# Fitting a helical minibinder to arsenate reductase

This site on arsenate reductase poses a problem of mixed chemistry. A loop rich in proline and aliphatic side chains lies beside a helical surface carrying both acids and bases, so a binder has to cover nonpolar groups without stranding the charges next to them. All structures and binding outcomes here are computed predictions, with no experimental measurement behind them.

Target sequence: MKQIYFLCTGNSCRSQMAEGFAKNIMGDQWKIASAGIERHGLNDNAVKVMHEIGIDISQNQSKLIDRDYLNNCDLVVTLCGDARDKCPMTPNTVRKVHWPLIDPASAEVPENDVLAVFRQVRDEIKNRIIDLTVQEK

Starting binder, 69 residues: NEEEEERTRELFAKAYIFLHRFFLQRGNYEQYDRFMEKYKEIRKIKNKRERYREMERLFAEMQRAARQQ

The predicted pose of the binder on its target:
Amino acid sequence: MKQIYFLCTGNSCRSQMAEGFAKNIMGDQWKIASAGIERHGLNDNAVKVMHEIGIDISQNQSKLIDRDYLNNCDLVVTLCGDARDKCPMTPNTVRKVHWPLIDPASAEVPENDVLAVFRQVRDEIKNRIIDLTVQEK
Amino acid sequence: NEEEEERTRELFAKAYIFLHRFFLQRGNYEQYDRFMEKYKEIRKIKNKRERYREMERLFAEMQRAARQQ
Repeated sequence: MKQIYFLCTGNSCRSQMAEGFAKNIMGDQWKIASAGIERHGLNDNAVKVMHEIGIDISQNQSKLIDRDYLNNCDLVVTLCGDARDKCPMTPNTVRKVHWPLIDPASAEVPENDVLAVFRQVRDEIKNRIIDLTVQEK
Repeated sequence: NEEEEERTRELFAKAYIFLHRFFLQRGNYEQYDRFMEKYKEIRKIKNKRERYREMERLFAEMQRAARQQ
């Protein structure tokens, strides 16, 4: 079974949403996890916007990178530049791709606009996961 | 009404993300600064209909500029 890792800085928003979509869409074909360079806790807005589309990530936890899981991956997806730059070394068998997604938690927008930003990032992640299933078939 | 307010929030969120993804993250700081300034000015417009129209115009302008880079 192929193995994928979604990495971002804090494992709180983007990588958690990516894990949720990937488990929902490709979880019967892939072993799937997410992690961060740091542990920032699960973001409530990420939980909320994923719940809006029927995916429950409320029980997820932010986690540091597991080196054994990382080294056994077929694919590592980095979702921010910090994760790309700080990802530990891996065997040559591990393919890496980068998705340059904005951090919805850091967006400088009025409070009433925050969920709209989360929804746009969520929907971009969904589309990238769908594209990934086509590319990896 | 609530549907109009949500459409406005979506438009502004799309514009914000586009600005960062296609100019800032690609290193086009001149265009990022120019469009971000316009974005901030449009956000200050009090009339809701005018604000929406101005953001639609800005978003279309950004899309054209991104295709030309």

At the start, helix 1 of the binder supplies most of the interface. Its Ala13, Tyr16 and Ile17 meet target residues including Ile102, Val109, Ala116 and Val117, while its Glu6 and Arg21 pair with target Arg119 and Glu124. From helix 2, binder Arg43 reaches target Pro110 and Asp113. Each round makes one substitution in the running best and is compared with it.

## Round 1: p.Glu10Val

With p.Glu10Val, the modelled interaction is essentially unchanged. Binder Glu10, in helix 1, only grazes target Ala116, and valine makes similarly marginal contact with target Gln120. The position seems too peripheral for this exchange of charge for a nonpolar group to matter. The starting design remains the running best.

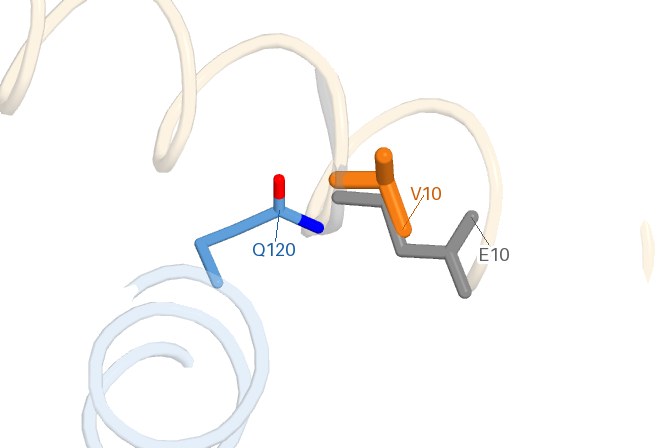
The p.Glu10Val substitution, with the old side chain in gray, the new one in orange and target Gln120 in blue. Only one of the repeated predictions is pictured each time, with dashes for its possible hydrogen bonds; the description keeps to bonds found in a majority of the models.

## Round 2: p.Gln25Phe

The modelled interaction gets much stronger with p.Gln25Phe. Glutamine at this helix 1 position hardly engages target Pro100, Leu101 and Ile102, whereas phenylalanine rests against all of them. The ring probably shields this nonpolar loop from water better than a polar amide can. Elsewhere, binder His20 gains contact with target Ile102, and binder Ile17 loses contact with target Val117. Phe25 is carried forward.

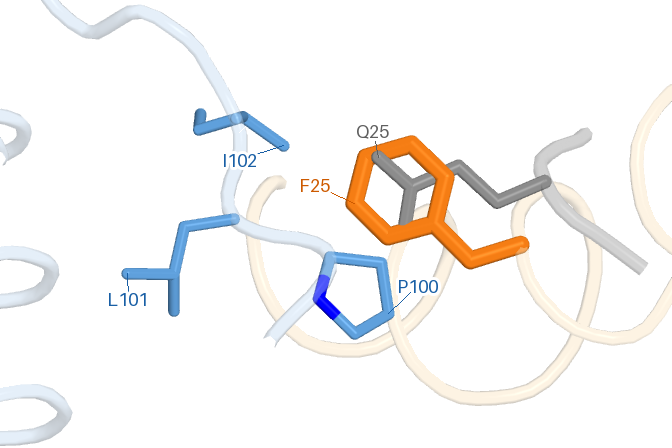
The p.Gln25Phe substitution beside target Pro100, Leu101 and Ile102.

## Round 3: p.Arg43Tyr

In helix 2, p.Arg43Tyr weakens the modelled interaction. Arginine lies against target Pro110 and forms a salt bridge with target Asp113. Tyrosine contacts both and hydrogen-bonds to the aspartate, but its neutral hydroxyl appears to be an incomplete replacement for a positive charge. Arg43 stays.

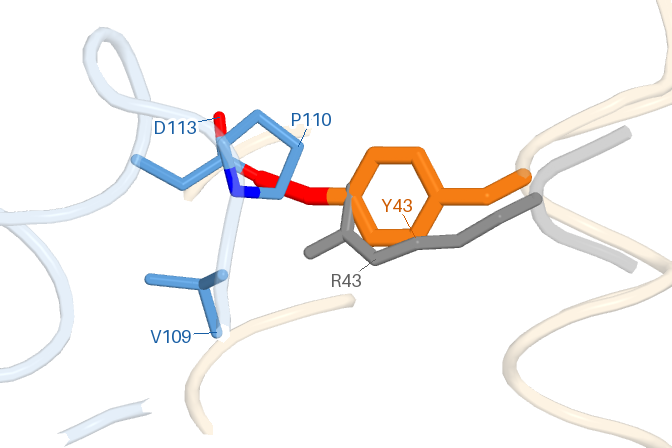
The p.Arg43Tyr substitution with target Val109, Pro110 and Asp113.

## Round 4: p.Ile17Val

Shortening a helix 1 side chain through p.Ile17Val makes the modelled interaction much stronger. Both isoleucine and valine sit against target Ile102 and Gln120, so the contacts do not explain the gain. One possibility is that having one carbon fewer lets the helix settle more comfortably on the target. Val17 joins Phe25 in the running best.

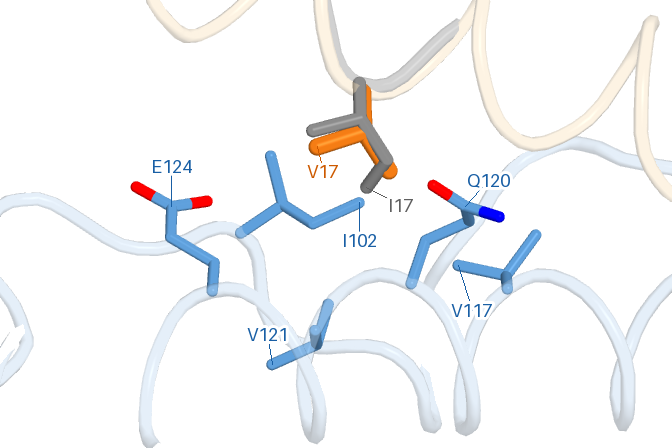
The p.Ile17Val substitution among target Ile102, Val117, Gln120, Val121 and Glu124.

## Round 5: p.Lys14Gln

After p.Lys14Gln, the modelled interaction holds about steady. Glutamine leans on target Gln120 from helix 1, as lysine does. That partner is neutral and Lys14 has no salt bridge to the target, which may be why its charge is dispensable. The substitution is not kept.

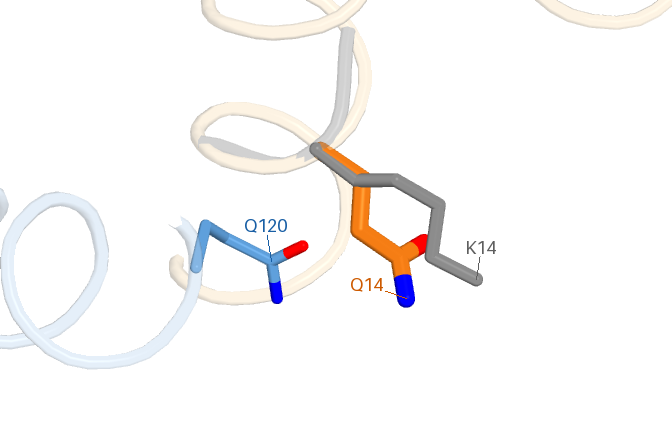
The p.Lys14Gln substitution next to target Gln120.

## Round 6: p.Arg43Tyr

Applied to the running best that now contains Val17, p.Arg43Tyr again gives a weaker modelled interaction. Tyrosine preserves the contact with target Pro110 and trades the salt bridge to target Asp113 for a hydrogen bond. A loss in both backgrounds suggests that the preference for arginine is local to this helix 2 position. Arg43 is retained.

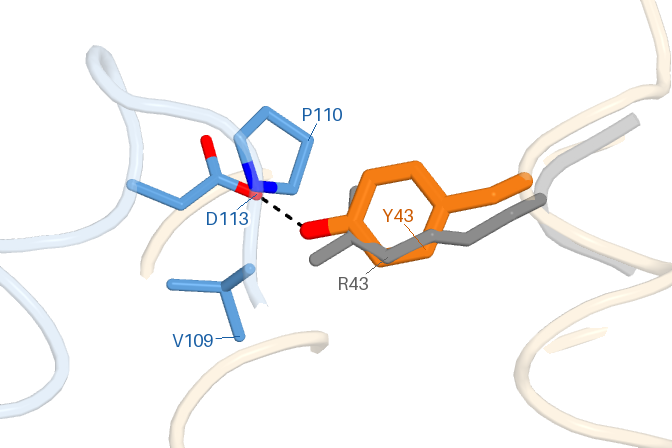
The p.Arg43Tyr substitution near target Val109, Pro110 and Asp113.

## Round 7: p.Phe25Arg

The substitution p.Phe25Arg leaves the modelled interaction much weaker. Where phenylalanine covers target Pro100, Leu101 and Ile102, arginine only brushes those residues and His98. Binder Val17 also loses its contact with target Gln120, as does binder His20 with target Ile102. A flexible, charged side chain is probably a poor match for this nonpolar patch. Phe25 stays.

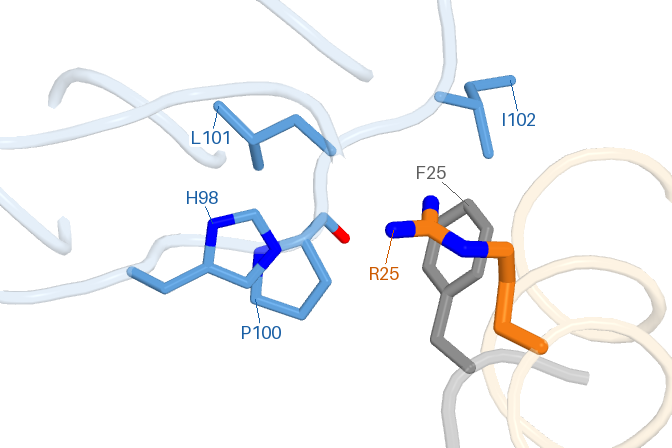
The p.Phe25Arg substitution with target His98, Pro100, Leu101 and Ile102.

## Round 8: p.Ala13Arg

With p.Ala13Arg, the modelled interaction gets far weaker. The alanine methyl group on helix 1 fits against target Ala116 and Val117. The arginine variant cannot be placed reliably on the target, so its contacts are unknown. A plausible reading is that a long, charged side chain has no room where the helices approach so closely. The running best keeps Ala13.

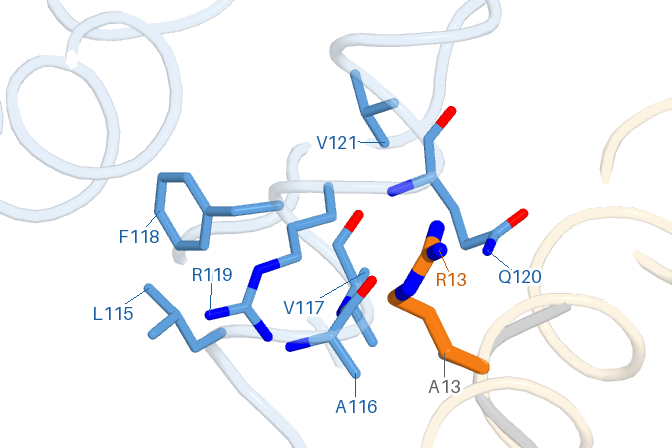
The p.Ala13Arg variant laid onto the earlier design's pose, with target residues Leu115 through Val121.

## Round 9: p.Arg43Phe

A weaker modelled interaction follows p.Arg43Phe. The ring still meets target Pro110, but it offers target Asp113 neither a charge nor a hydrogen-bond donor. As with tyrosine, contact with the proline apparently cannot make up for losing arginine's pairing with the aspartate. The substitution is set aside.

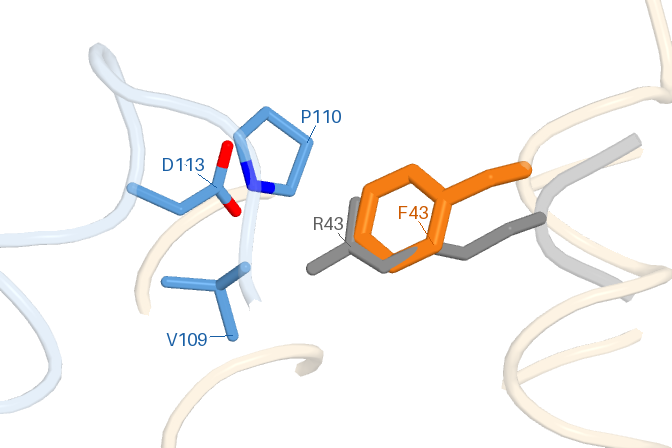
The p.Arg43Phe substitution beside target Val109, Pro110 and Asp113.

## Round 10: p.Arg43Lys

The modelled interaction gets much weaker with p.Arg43Lys. Lysine keeps both the contact with target Pro110 and the salt bridge to target Asp113, so the contacts leave this large loss unexplained. Arginine's flat guanidinium group may offer a reach and hydrogen-bond geometry that an amine lacks. Since the neutral aromatics cost less, charge alone cannot account for the preference. Arg43 stays.

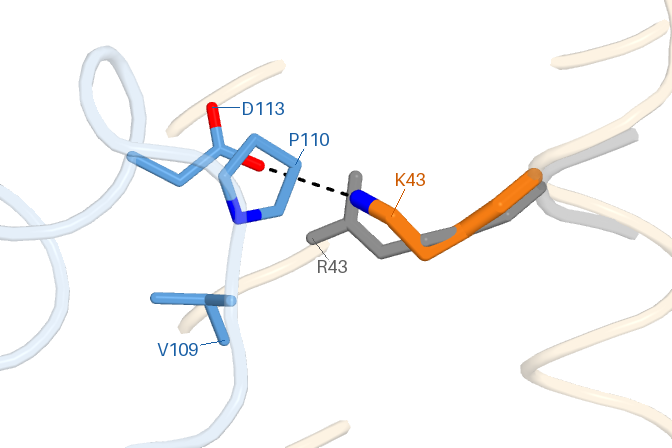
The p.Arg43Lys substitution with target Val109, Pro110 and Asp113.

## Round 11: p.His20Asn

In helix 1, p.His20Asn greatly weakens the modelled interaction. Asparagine contacts target Ile102 just as histidine does, but binder Val17 no longer rests on target Gln120. The imidazole ring may cover the isoleucine better than a small amide and help to seat the helix, although the contacts only hint at this. His20 is retained.

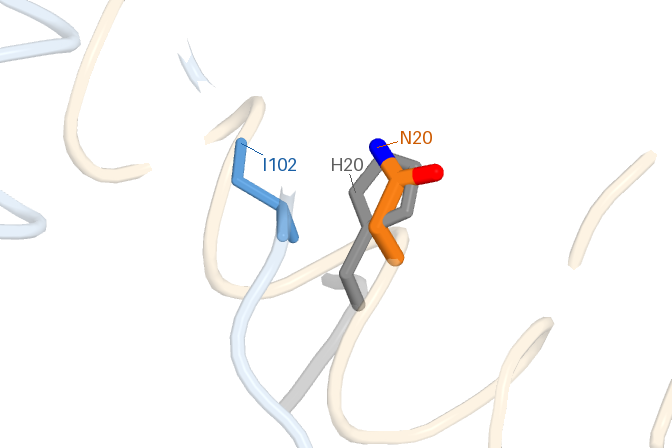
The p.His20Asn substitution next to target Ile102.

## Round 12: p.Tyr16His

Exchanging rings through p.Tyr16His makes the modelled interaction much weaker. From helix 1, tyrosine spans target Ile102, Ala107 and Val109 and hydrogen-bonds to the backbone of target Glu108. Histidine keeps only Ala107 and Val109, and binder Val17 loses contact with target Gln120. The smaller ring probably cannot reach across the loop to the same partners. Tyr16 stays.

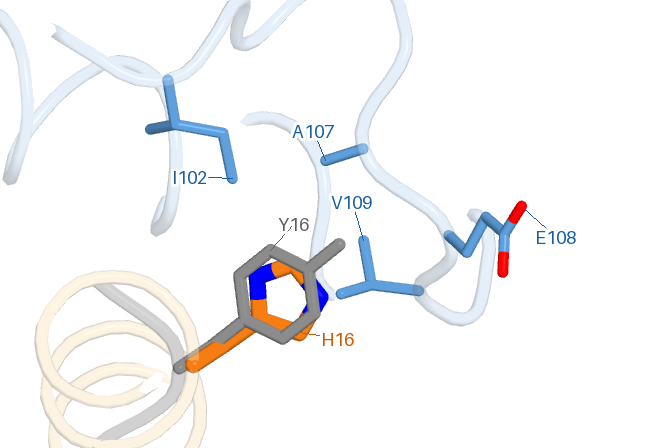
The p.Tyr16His substitution among target Ile102, Ala107, Glu108 and Val109.

## Round 13: p.Phe25Ile

After p.Phe25Ile, the modelled interaction is weaker. Isoleucine holds on to target Ile102 but gives up Pro100 and Leu101. Contacts also disappear between binder Arg9 and target Asp113, and between binder His20 and target Ile102. Nonpolar character seems to suit the patch, but a short, branched chain covers less of it than a phenyl ring. The running best keeps Phe25.

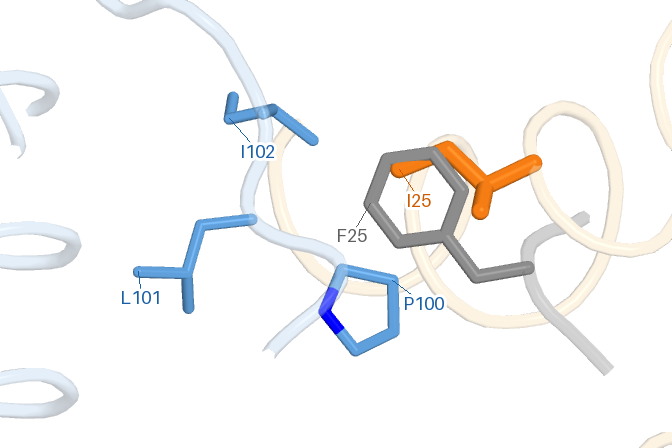
The p.Phe25Ile substitution with target Pro100, Leu101 and Ile102.

## Round 14: p.Phe25Asp

The modelled interaction weakens sharply with p.Phe25Asp. Phenylalanine's packing across target Pro100, Leu101 and Ile102 shrinks to a glancing contact with Pro100, and binder Val17 loses target Gln120. Aspartate is short and its carboxylate is costly to remove from water, both likely handicaps against a nonpolar loop. The substitution is dropped.

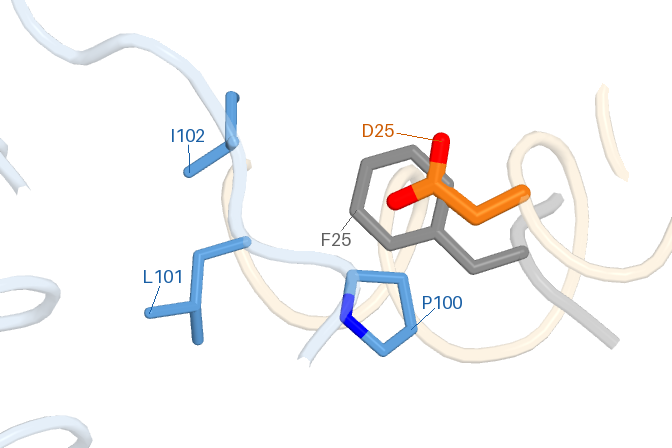
The p.Phe25Asp substitution near target Pro100, Leu101 and Ile102.

## Round 15: p.Phe25Trp

With p.Phe25Trp, the modelled interaction gets much weaker. Tryptophan lies against target Pro100, Leu101 and Ile102, as phenylalanine does. The differences appear further along helix 1, where binder Val17 and Arg21 lose their packing against target Gln120 and Glu124, respectively. The larger indole may keep its own partners at the cost of shifting its neighbours. Phe25 stays.

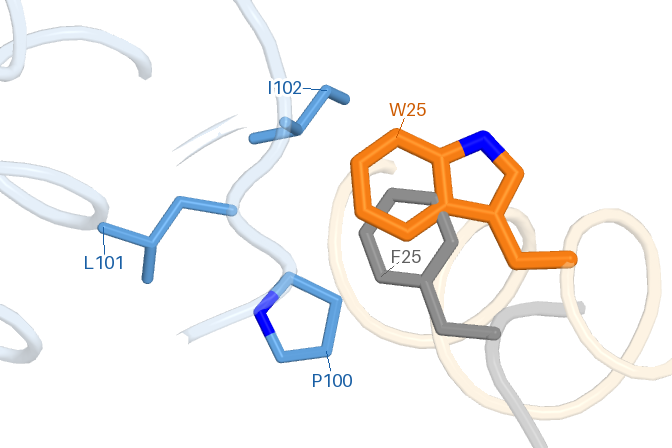
The p.Phe25Trp substitution beside target Pro100, Leu101 and Ile102.

## Round 16: p.Lys14Arg

The substitution p.Lys14Arg makes no appreciable difference to the modelled interaction. Arginine rests against target Gln120, as lysine and glutamine do at this position. Each of these long, polar side chains seems able to supply that contact, whatever its terminal group. The running best retains Lys14.

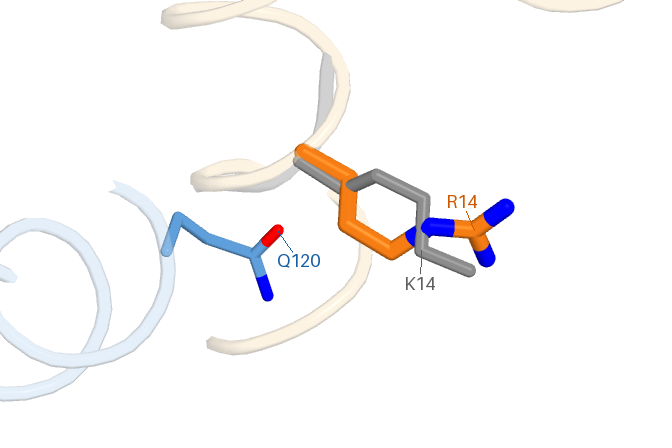
The p.Lys14Arg substitution next to target Gln120.

## The overall best design

The best design carries p.Gln25Phe and p.Ile17Val, and its modelled interaction is much stronger than that of the starting binder. Its interface is predicted with confidence.

Final sequence: NEEEEERTRELFAKAYVFLHRFFLFRGNYEQYDRFMEKYKEIRKIKNKRERYREMERLFAEMQRAARQQ

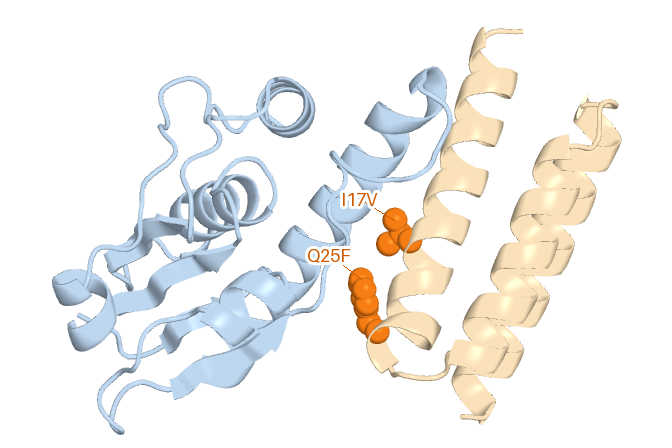
The whole final complex, with the target in pale blue, the binder in pale orange and the changed side chains, Val17 and Phe25, as orange spheres.

## What this target wants from a binder

The predictions favor a helix whose side chains are closely sized to the target's nonpolar surface. At binder position 25, phenylalanine suits target Pro100, Leu101 and Ile102 best among the residues tried. Isoleucine falls short, and glutamine, arginine, aspartate and the bulkier tryptophan fall far short. Target Ile102 also meets binder positions 16, 17 and 20, where the predictions favor tyrosine over histidine, valine over isoleucine and histidine over asparagine, respectively. Tyr16 adds a hydrogen bond to the backbone of target Glu108. Position 13, facing target Ala116 and Val117, probably needs to stay small, though arginine is the only alternative examined.

Around this core, the predictions favor arginine at binder position 43, against target Pro110 and Asp113, over tyrosine, phenylalanine and especially lysine. The salt bridges from binder Glu6 and Arg21 to target Arg119 and Glu124 are present in both the starting and final models, but their contributions are untested. Binder positions 10 and 14 tolerate the substitutions tried without benefit. The changes to avoid are those that put charge on the nonpolar patches, shrink the side chains at positions 16 and 20, enlarge the ring at position 25, or treat lysine as equivalent to arginine at position 43.